Engineer: A methionine on one of the target's helices sits among four side chains of the starting minibinder. The target is a bacterial DUF4440 domain-containing protein.

Target sequence: MTQVRQAIEEENAKFGEAVRQADGAAIAGLYTEDATLLPPDSDLIKGRGGIEAFWKGGLQMGIKEAVLTTVDLSGGGDLAYEIGKFALKIQPEGQEPIEQKGKYVVVWKKAPDAGWKLHVDIWNSGPAATQGR

Starting binder: SEEERARKKYEALLKLLERLKEMAEEKADPDEVWGALAILMIEFRYLIANNKFTKEQKEKLKEIMKEIKEELKKQ

Here is the predicted structure of the unmutated complex.
Amino acid sequence: MTQVRQAIEEENAKFGEAVRQADGAAIAGLYTEDATLLPPDSDLIKGRGGIEAFWKGGLQMGIKEAVLTTVDLSGGGDLAYEIGKFALKIQPEGQEPIEQKGKYVVVWKKAPDAGWKLHVDIWNSGPAATQGR
Amino acid sequence: SEEERARKKYEALLKLLERLKEMAEEKADPDEVWGALAILMIEFRYLIANNKFTKEQKEKLKEIMKEIKEELKKQ
């Protein structure tokens, strides 16, 4: 599990880097081809193509940074599930940044000819972002 | 000041909603528009609840969100 955790944390870092580069295709490439995205207040999205479009839309809102922190990780074989926390920095042009925090569950799948990829990704905001840090 | 910070956050939210409205009006890929909306929807409600926006500012933000949702229904 320690080696799997390290590999997944490396994939989370790639996710953050792809966000920093505003590269929606790179983000989508971190998912399996038939992955499922479960955003809050929306229908599920299946498939890498729809996931790419989703993140391209999100990037157009000015997401500049995503930090993903693993809280728990478990699983076996070619499947793992991760509970984590995220922090997004959204920077509209010429405006103050907006920060959003939340938590997620990701089911990871080890691809036959590649490493670990996101296979199911569900998240929501919370706790309500604190202003008094 | 707290009022100045709230005003700057209001302006940032307004900018984001205007961009989302442009995407919806341009008939962008529905998945892109829903992605943008999903990122902003939870933040929109949180920011309105947790900032001292004026009544006028809150009404303006909610009006634009309603317009965006109406535009999406046309698609």

Analyst: That is the target's Met61, contacted by binder Leu16 and Leu20 from the first helix and Ala36 and Leu40 from the second. Every structure and outcome here is a computed prediction, untested by experiment.

Engineer: Binder Arg19 hydrogen-bonds to target Gln60, and binder Ile39 rests against target Ile63. Any binding penalty from R19I/I39E?

Analyst: Yes, a predicted penalty, and the mutant has no reliable pose. Isoleucine cannot make the arginine's hydrogen bond, and glutamate brings charge to a hydrophobic contact. Either could be responsible.

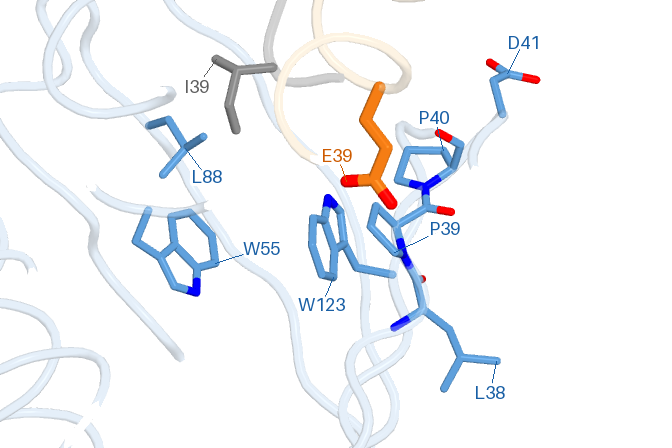
I39E overlaid on the earlier pose near target Pro40, Trp55, Leu88 and Trp123, with the old side chain gray, the new one orange and target residues blue. Here and below, any dashes link polar atoms that lie close in one sampled model; the discussion ignores those that don't recur across predictions.

Engineer: R19V/Y46V replaces the same arginine, plus binder Tyr46, which touches target Ala128 and Ala129 and hydrogen-bonds to the latter's backbone. Is it worth synthesizing for tighter binding?

Analyst: No, it is predicted to bind worse, again without a dependable pose. Valine's side chain can supply neither hydrogen bond. Both mutants so far lose Arg19, but neither isolates that loss.

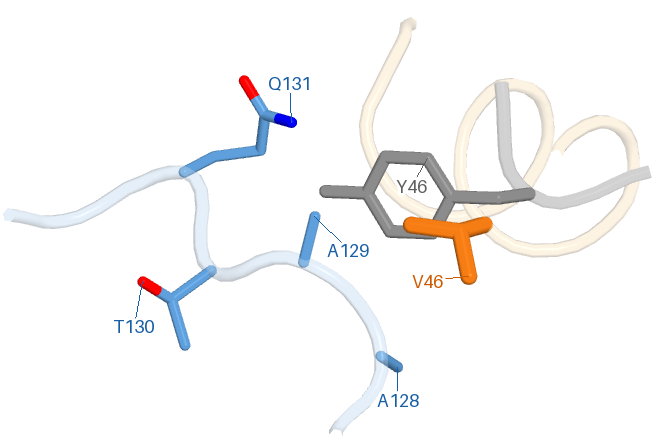
Y46V overlaid on the earlier pose, beside target Ala128, Ala129, Thr130 and Gln131.

Engineer: Binder Ile42 contacts target Pro40 and Ser125, and binder Leu47 contacts target Ile98. Should I42P/L47Y bind worse than the starting design?

Analyst: No, it should bind far better, and it becomes the running best. The pose shifts: Pro42 meets target Gln100, Tyr47 meets target Arg133, and binder Asp31 reaches target Gly50. Proline may reshape the second helix to fit, though the tyrosine could matter too.

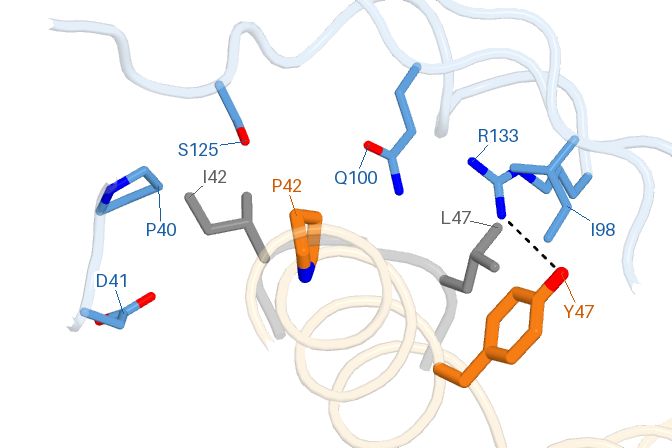
I42P and L47Y with target Pro40, Ile98, Gln100, Ser125 and Arg133.

Engineer: Binder Arg45 forms a salt bridge with target Asp41, and Tyr46 now hydrogen-bonds to the backbone of target Thr130 and Arg133. Characterise the binding outcome of R45P/Y46F.

Analyst: Severely impaired binding, as modelled. Pro45 has no lasting target contact, and Phe46, lacking the hydroxyl, only leans on target Ala128. The lost polar contacts are a plausible cause, as is strain from a second proline in this helix.

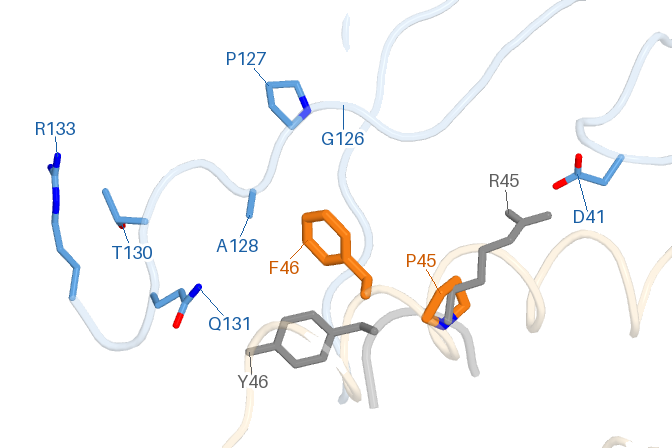
R45P and Y46F with target Asp41, Ala128, Thr130 and Arg133.

Engineer: Binder Met23 grazes target Gln60, and binder Tyr47 lies against target Arg133. Does M23F/Y47K leave binding unchanged?

Analyst: No, predicted binding drops steeply, and no trustworthy pose emerges. Lysine would put a positive charge beside the arginine, which may repel it, but the bulky Phe23 could also contribute.

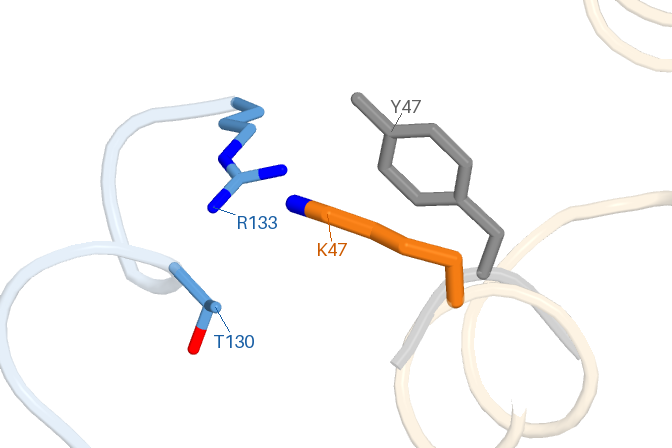
Y47K overlaid on the earlier pose, near target Thr130 and Arg133.

Engineer: Binder Asp31 touches target Ile45, Gly50 and Ala53, while binder Trp34 touches target Ser42. Any penalty from D31I/W34M?

Analyst: Yes, a large predicted penalty, with the binder's placement uncertain. Isoleucine branches close to the backbone and might fit poorly against the target's helix, though its effect can't be separated from the methionine's.

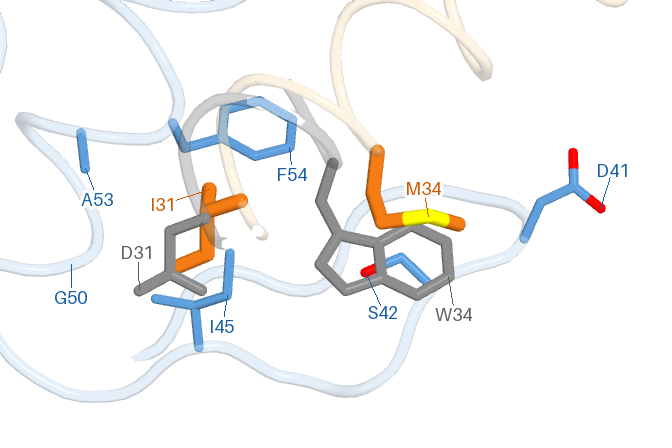
D31I and W34M overlaid on the earlier pose, with target Ser42, Ile45, Gly50 and Ala53.

Engineer: Binder Ala12 has a backbone hydrogen bond with target Gln95, and binder Ala36 brushes target Gly57, Gly58 and Met61. Is A12S/A36L worth making?

Analyst: No, it is expected to bind far worse, and its pose is unresolved. Target glycines let a helix approach closely, so leucine may need more room than position 36 offers. Serine, which favors helices less than alanine does, may add to the cost.

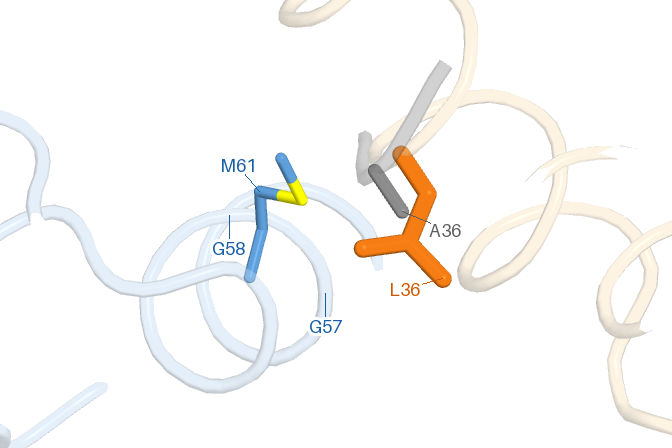
A36L with target Gly57, Gly58 and Met61.

Engineer: Binder Lys9 just reaches target Arg133. Binder Ile39 contacts target Met61, Ile63 and Ile90, with a backbone hydrogen bond to Gln100. In deciding what to keep, should I expect K9M/I39A to bind worse than the running best?

Analyst: Yes, the prediction is worse. Met9 makes no steady contact. Ala39 keeps the backbone bond and touches target Met61 and Ile63, but loses Ile90, suggesting that it underfills this hydrophobic patch.

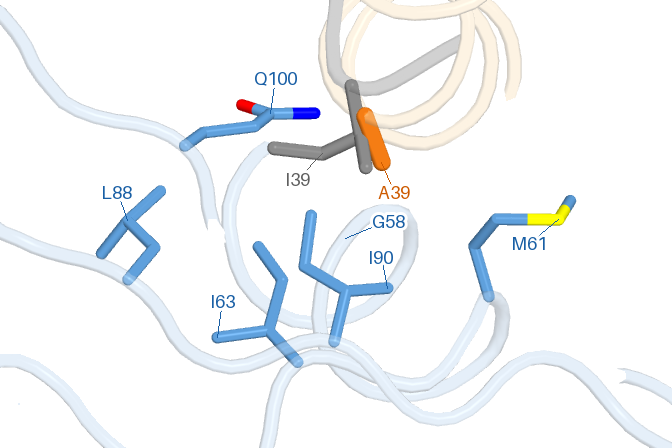
I39A with target Met61, Ile63, Ile90 and Gln100.

Engineer: A12L/D31I changes binder Ala12, by target Gln95, and binder Asp31, by target Ile45, Gly50 and Ala53. How would you characterise it?

Analyst: Greatly impaired binding is predicted, with no credible pose to inspect. Both mutants carrying Ile31 fare badly, which casts suspicion on it, although each has a second mutation.

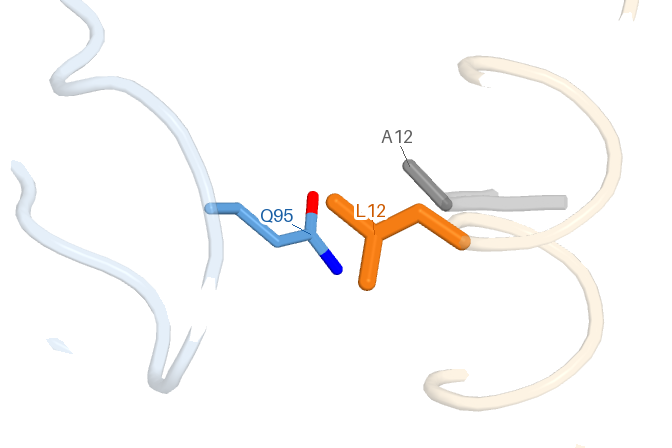
A12L overlaid on the earlier pose, next to target Gln95.

Engineer: Does A12K/D31A, at those same two positions and facing the same target residues, leave binding unchanged?

Analyst: No, predicted binding goes up, making this the running best. Lys12 keeps the backbone bond and also lies along target Gln95, while Ala31 touches only target Gly50. Binder Trp34 gains target Phe54, and binder Ile39 gains target Gly58, though binder Tyr47 leaves Arg133. Alanine may let the helices settle closer, or lysine's added contact may be what helps.

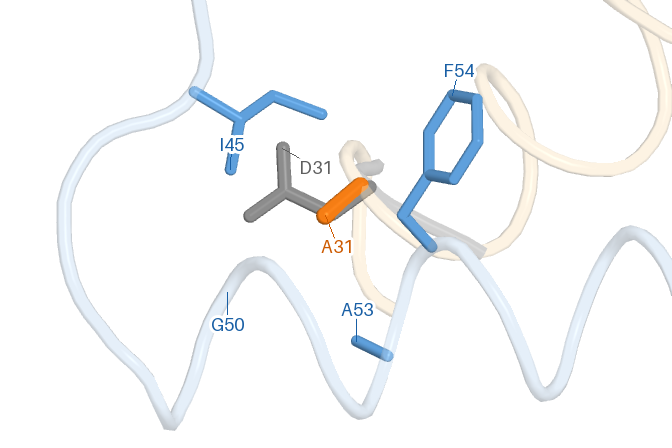
D31A with target Ile45, Gly50, Ala53 and Phe54.

Engineer: Binder Leu37 skims target Asp41, and binder Ala38 sits against target Phe54. Any penalty from L37S/A38Q?

Analyst: Yes, a heavy one in the prediction. Ser37 holds no contact, Gln38 touches target Ser42 and Phe54, and binder Trp34 loses Phe54. A polar amide may suit this aromatic neighborhood poorly, and losing the leucine might destabilize the binder's helix.

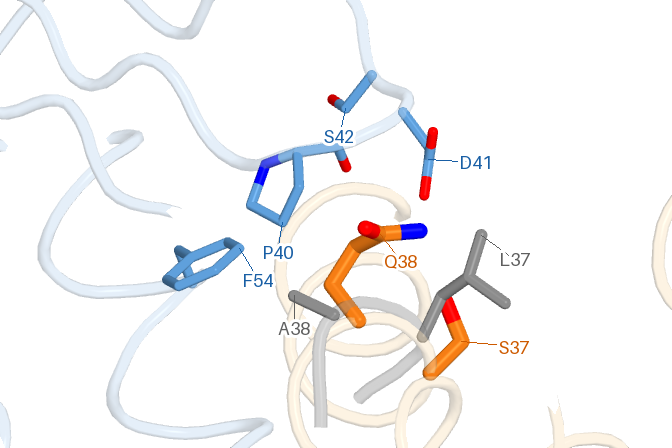
L37S and A38Q with target Pro40, Asp41, Ser42 and Phe54.

Engineer: Binder Ala31 touches target Gly50, while binder Glu32 touches target Ala53 and hydrogen-bonds to Gln60. Is A31K/E32A worth synthesizing?

Analyst: Probably not; predicted binding is about the same. Lys31 reaches target Ile45 as well as Gly50, and Ala32 gives up the hydrogen bond for faint contacts. Position 31 apparently accepts a long, flexible side chain, and Glu32's bond looks dispensable, unless the two effects cancel.

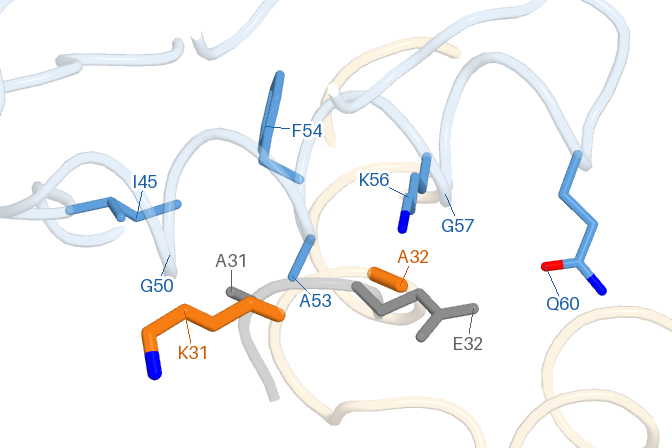
A31K and E32A with target Ile45, Gly50, Ala53 and Gln60.

Engineer: Binder Ala38 contacts target Phe54. Binder Glu43 touches target Ile98, hydrogen-bonds to Gln100 and forms a salt bridge with Arg133. Should A38F/E43L bind worse than the running best?

Analyst: No, it should bind better, and both mutations carry forward. Phe38 nestles among target Pro40, Phe54, Trp55, Leu88 and Trp123, while Leu43 trades the polar bonds for contact with target Pro92 and Ile98. A ring plausibly fills that hydrophobic pocket as neither alanine nor glutamine could, though Leu43 may share the credit.

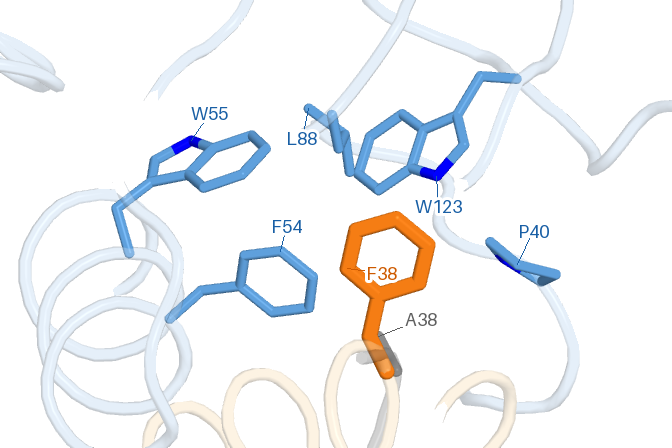
A38F with target Pro40, Phe54, Trp55, Leu88 and Trp123.

Engineer: Binder Glu32 still meets target Ala53 and Gln60, and binder Trp34 now covers target Ser42, Asp43, Ile45 and Phe54. Characterise the outcome of E32F/W34A.

Analyst: Essentially unchanged binding, by prediction, so the running best stands. Phe32 spreads over target Ala53, Lys56, Gly57 and Gln60, while Ala34 keeps only Phe54. One ring's gain may offset the other's loss, or neither position matters much.

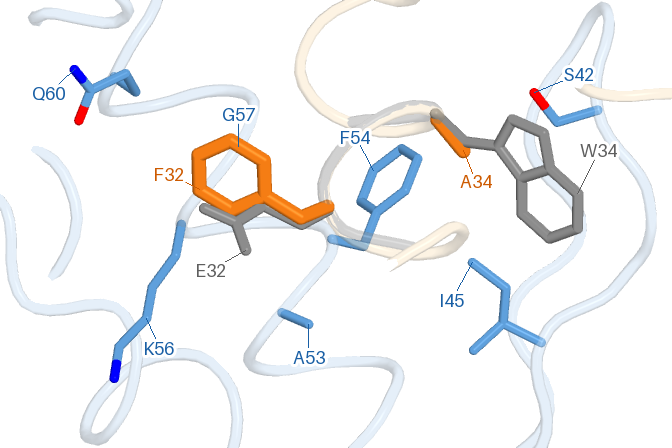
E32F and W34A with target Ser42, Ile45, Ala53, Phe54, Lys56 and Gln60.

Engineer: Binder Lys12 touches target Pro92 and Gln95 and hydrogen-bonds to the backbone of Glu93. Binder Ala36 lies against target Gly57 and Met61. Does K12T/A36V leave binding unchanged?

Analyst: Yes, about unchanged as modelled, so neither is kept. Thr12 retains both packing partners and hydrogen-bonds to target Gln95 instead. Val36 has the same neighbors as alanine, so a modest increase in size seems tolerable there.

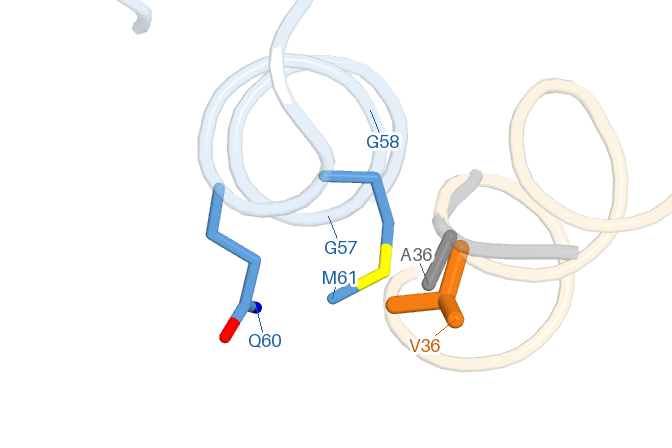
A36V with target Gly57, Gly58, Gln60 and Met61.

Engineer: Binder Met23 makes only glancing contact with target Gln60 and Met61, and Asn51, in a binder loop, has no steady partner. Any penalty from M23K/N51Y?

Analyst: None; it's a predicted bonus, and the new running best. Lys23 hydrogen-bonds to target Gln60, as binder Glu32 lets go of it. Tyr51 hydrogen-bonds to target Glu96, and binder Tyr46 now does too. Both new side chains offer long-reaching donors to polar groups at the rim, and either may explain the gain.

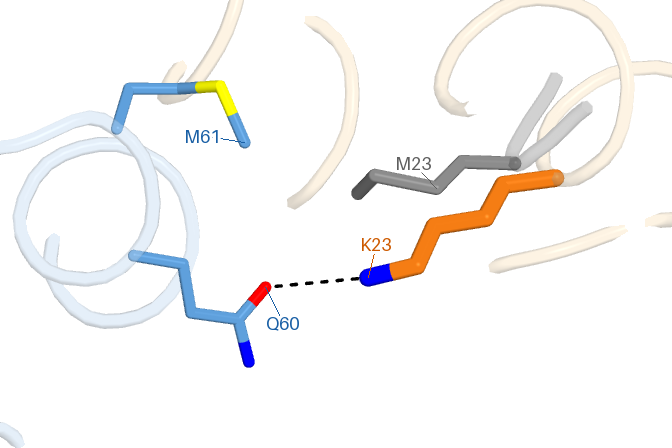
M23K with target Gln60 and Met61.

Engineer: Binder Gly35 lightly touches target Phe54, Gly57 and Gly58, and binder Ala36 contacts target Met61. Is G35S/A36E worth making for tighter binding?

Analyst: No, it is predicted to bind far worse. Ser35 hydrogen-bonds to the backbone of target Phe54 and Gly58, and Glu36 touches target Gly57 and Met61. But binder Lys23, Ala31 and Glu32 lose their respective contacts with target Gln60, Gly50 and Ala53. Added bulk may wedge the helices apart, and charge beside the methionine may be costly.

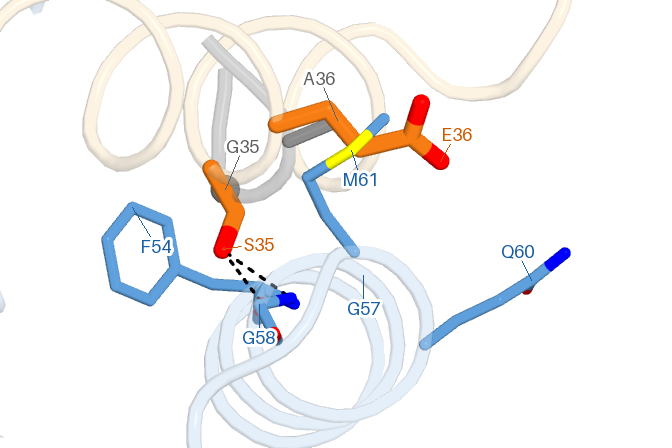
G35S and A36E with target Phe54, Gly57, Gly58 and Met61.

Engineer: Which design is best overall?

Analyst: The one that accumulates I42P/L47Y, A12K/D31A, A38F/E43L and M23K/N51Y. It is predicted to bind far better than the start, with a confidently modelled interface.

Final binder: SEEERARKKYEKLLKLLERLKEKAEEKADPAEVWGALFILMPLFRYYIANYKFTKEQKEKLKEIMKEIKEELKKQ

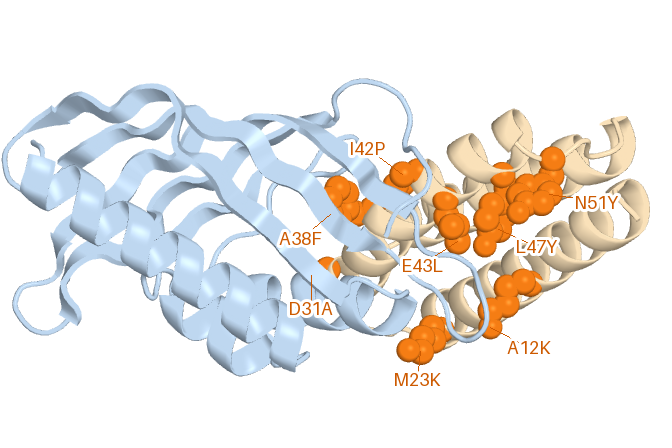
The whole final complex, with the target pale blue, the binder pale orange and side chains that differ from the start as orange spheres.

Engineer: So what does this target want from a binder?

Analyst: The predictions favor a hydrophobic center on the binder's second helix: an aromatic ring at 38 for the pocket around target Phe54, Trp55 and Trp123, isoleucine at 39 against target Met61, Ile63 and Ile90, and leucine at 43 against target Pro92 and Ile98. Pro42 and Tyr47 arrive together with the largest gain, although only the proline keeps a clear contact in the final complex.

Around that center, they favor hydrogen-bond donors: binder Tyr46 and Tyr51 for target Glu96, Lys23 for target Gln60, and Lys9 and Lys12 for the target loop around Gln95, with threonine also tolerated at 12. Facing target Gly57 and Gly58, they favor glycine at 35 and alanine or valine at 36. Positions 32 and 34 look more forgiving.

Predicted binding suffers in mutants with isoleucine at 31, leucine or glutamate at 36, glutamine at 38, alanine or glutamate at 39, proline at 45, lysine at 47, or a replacement for Arg19 or Tyr46. Every mutation comes paired with another, so these preferences for single positions remain inferences.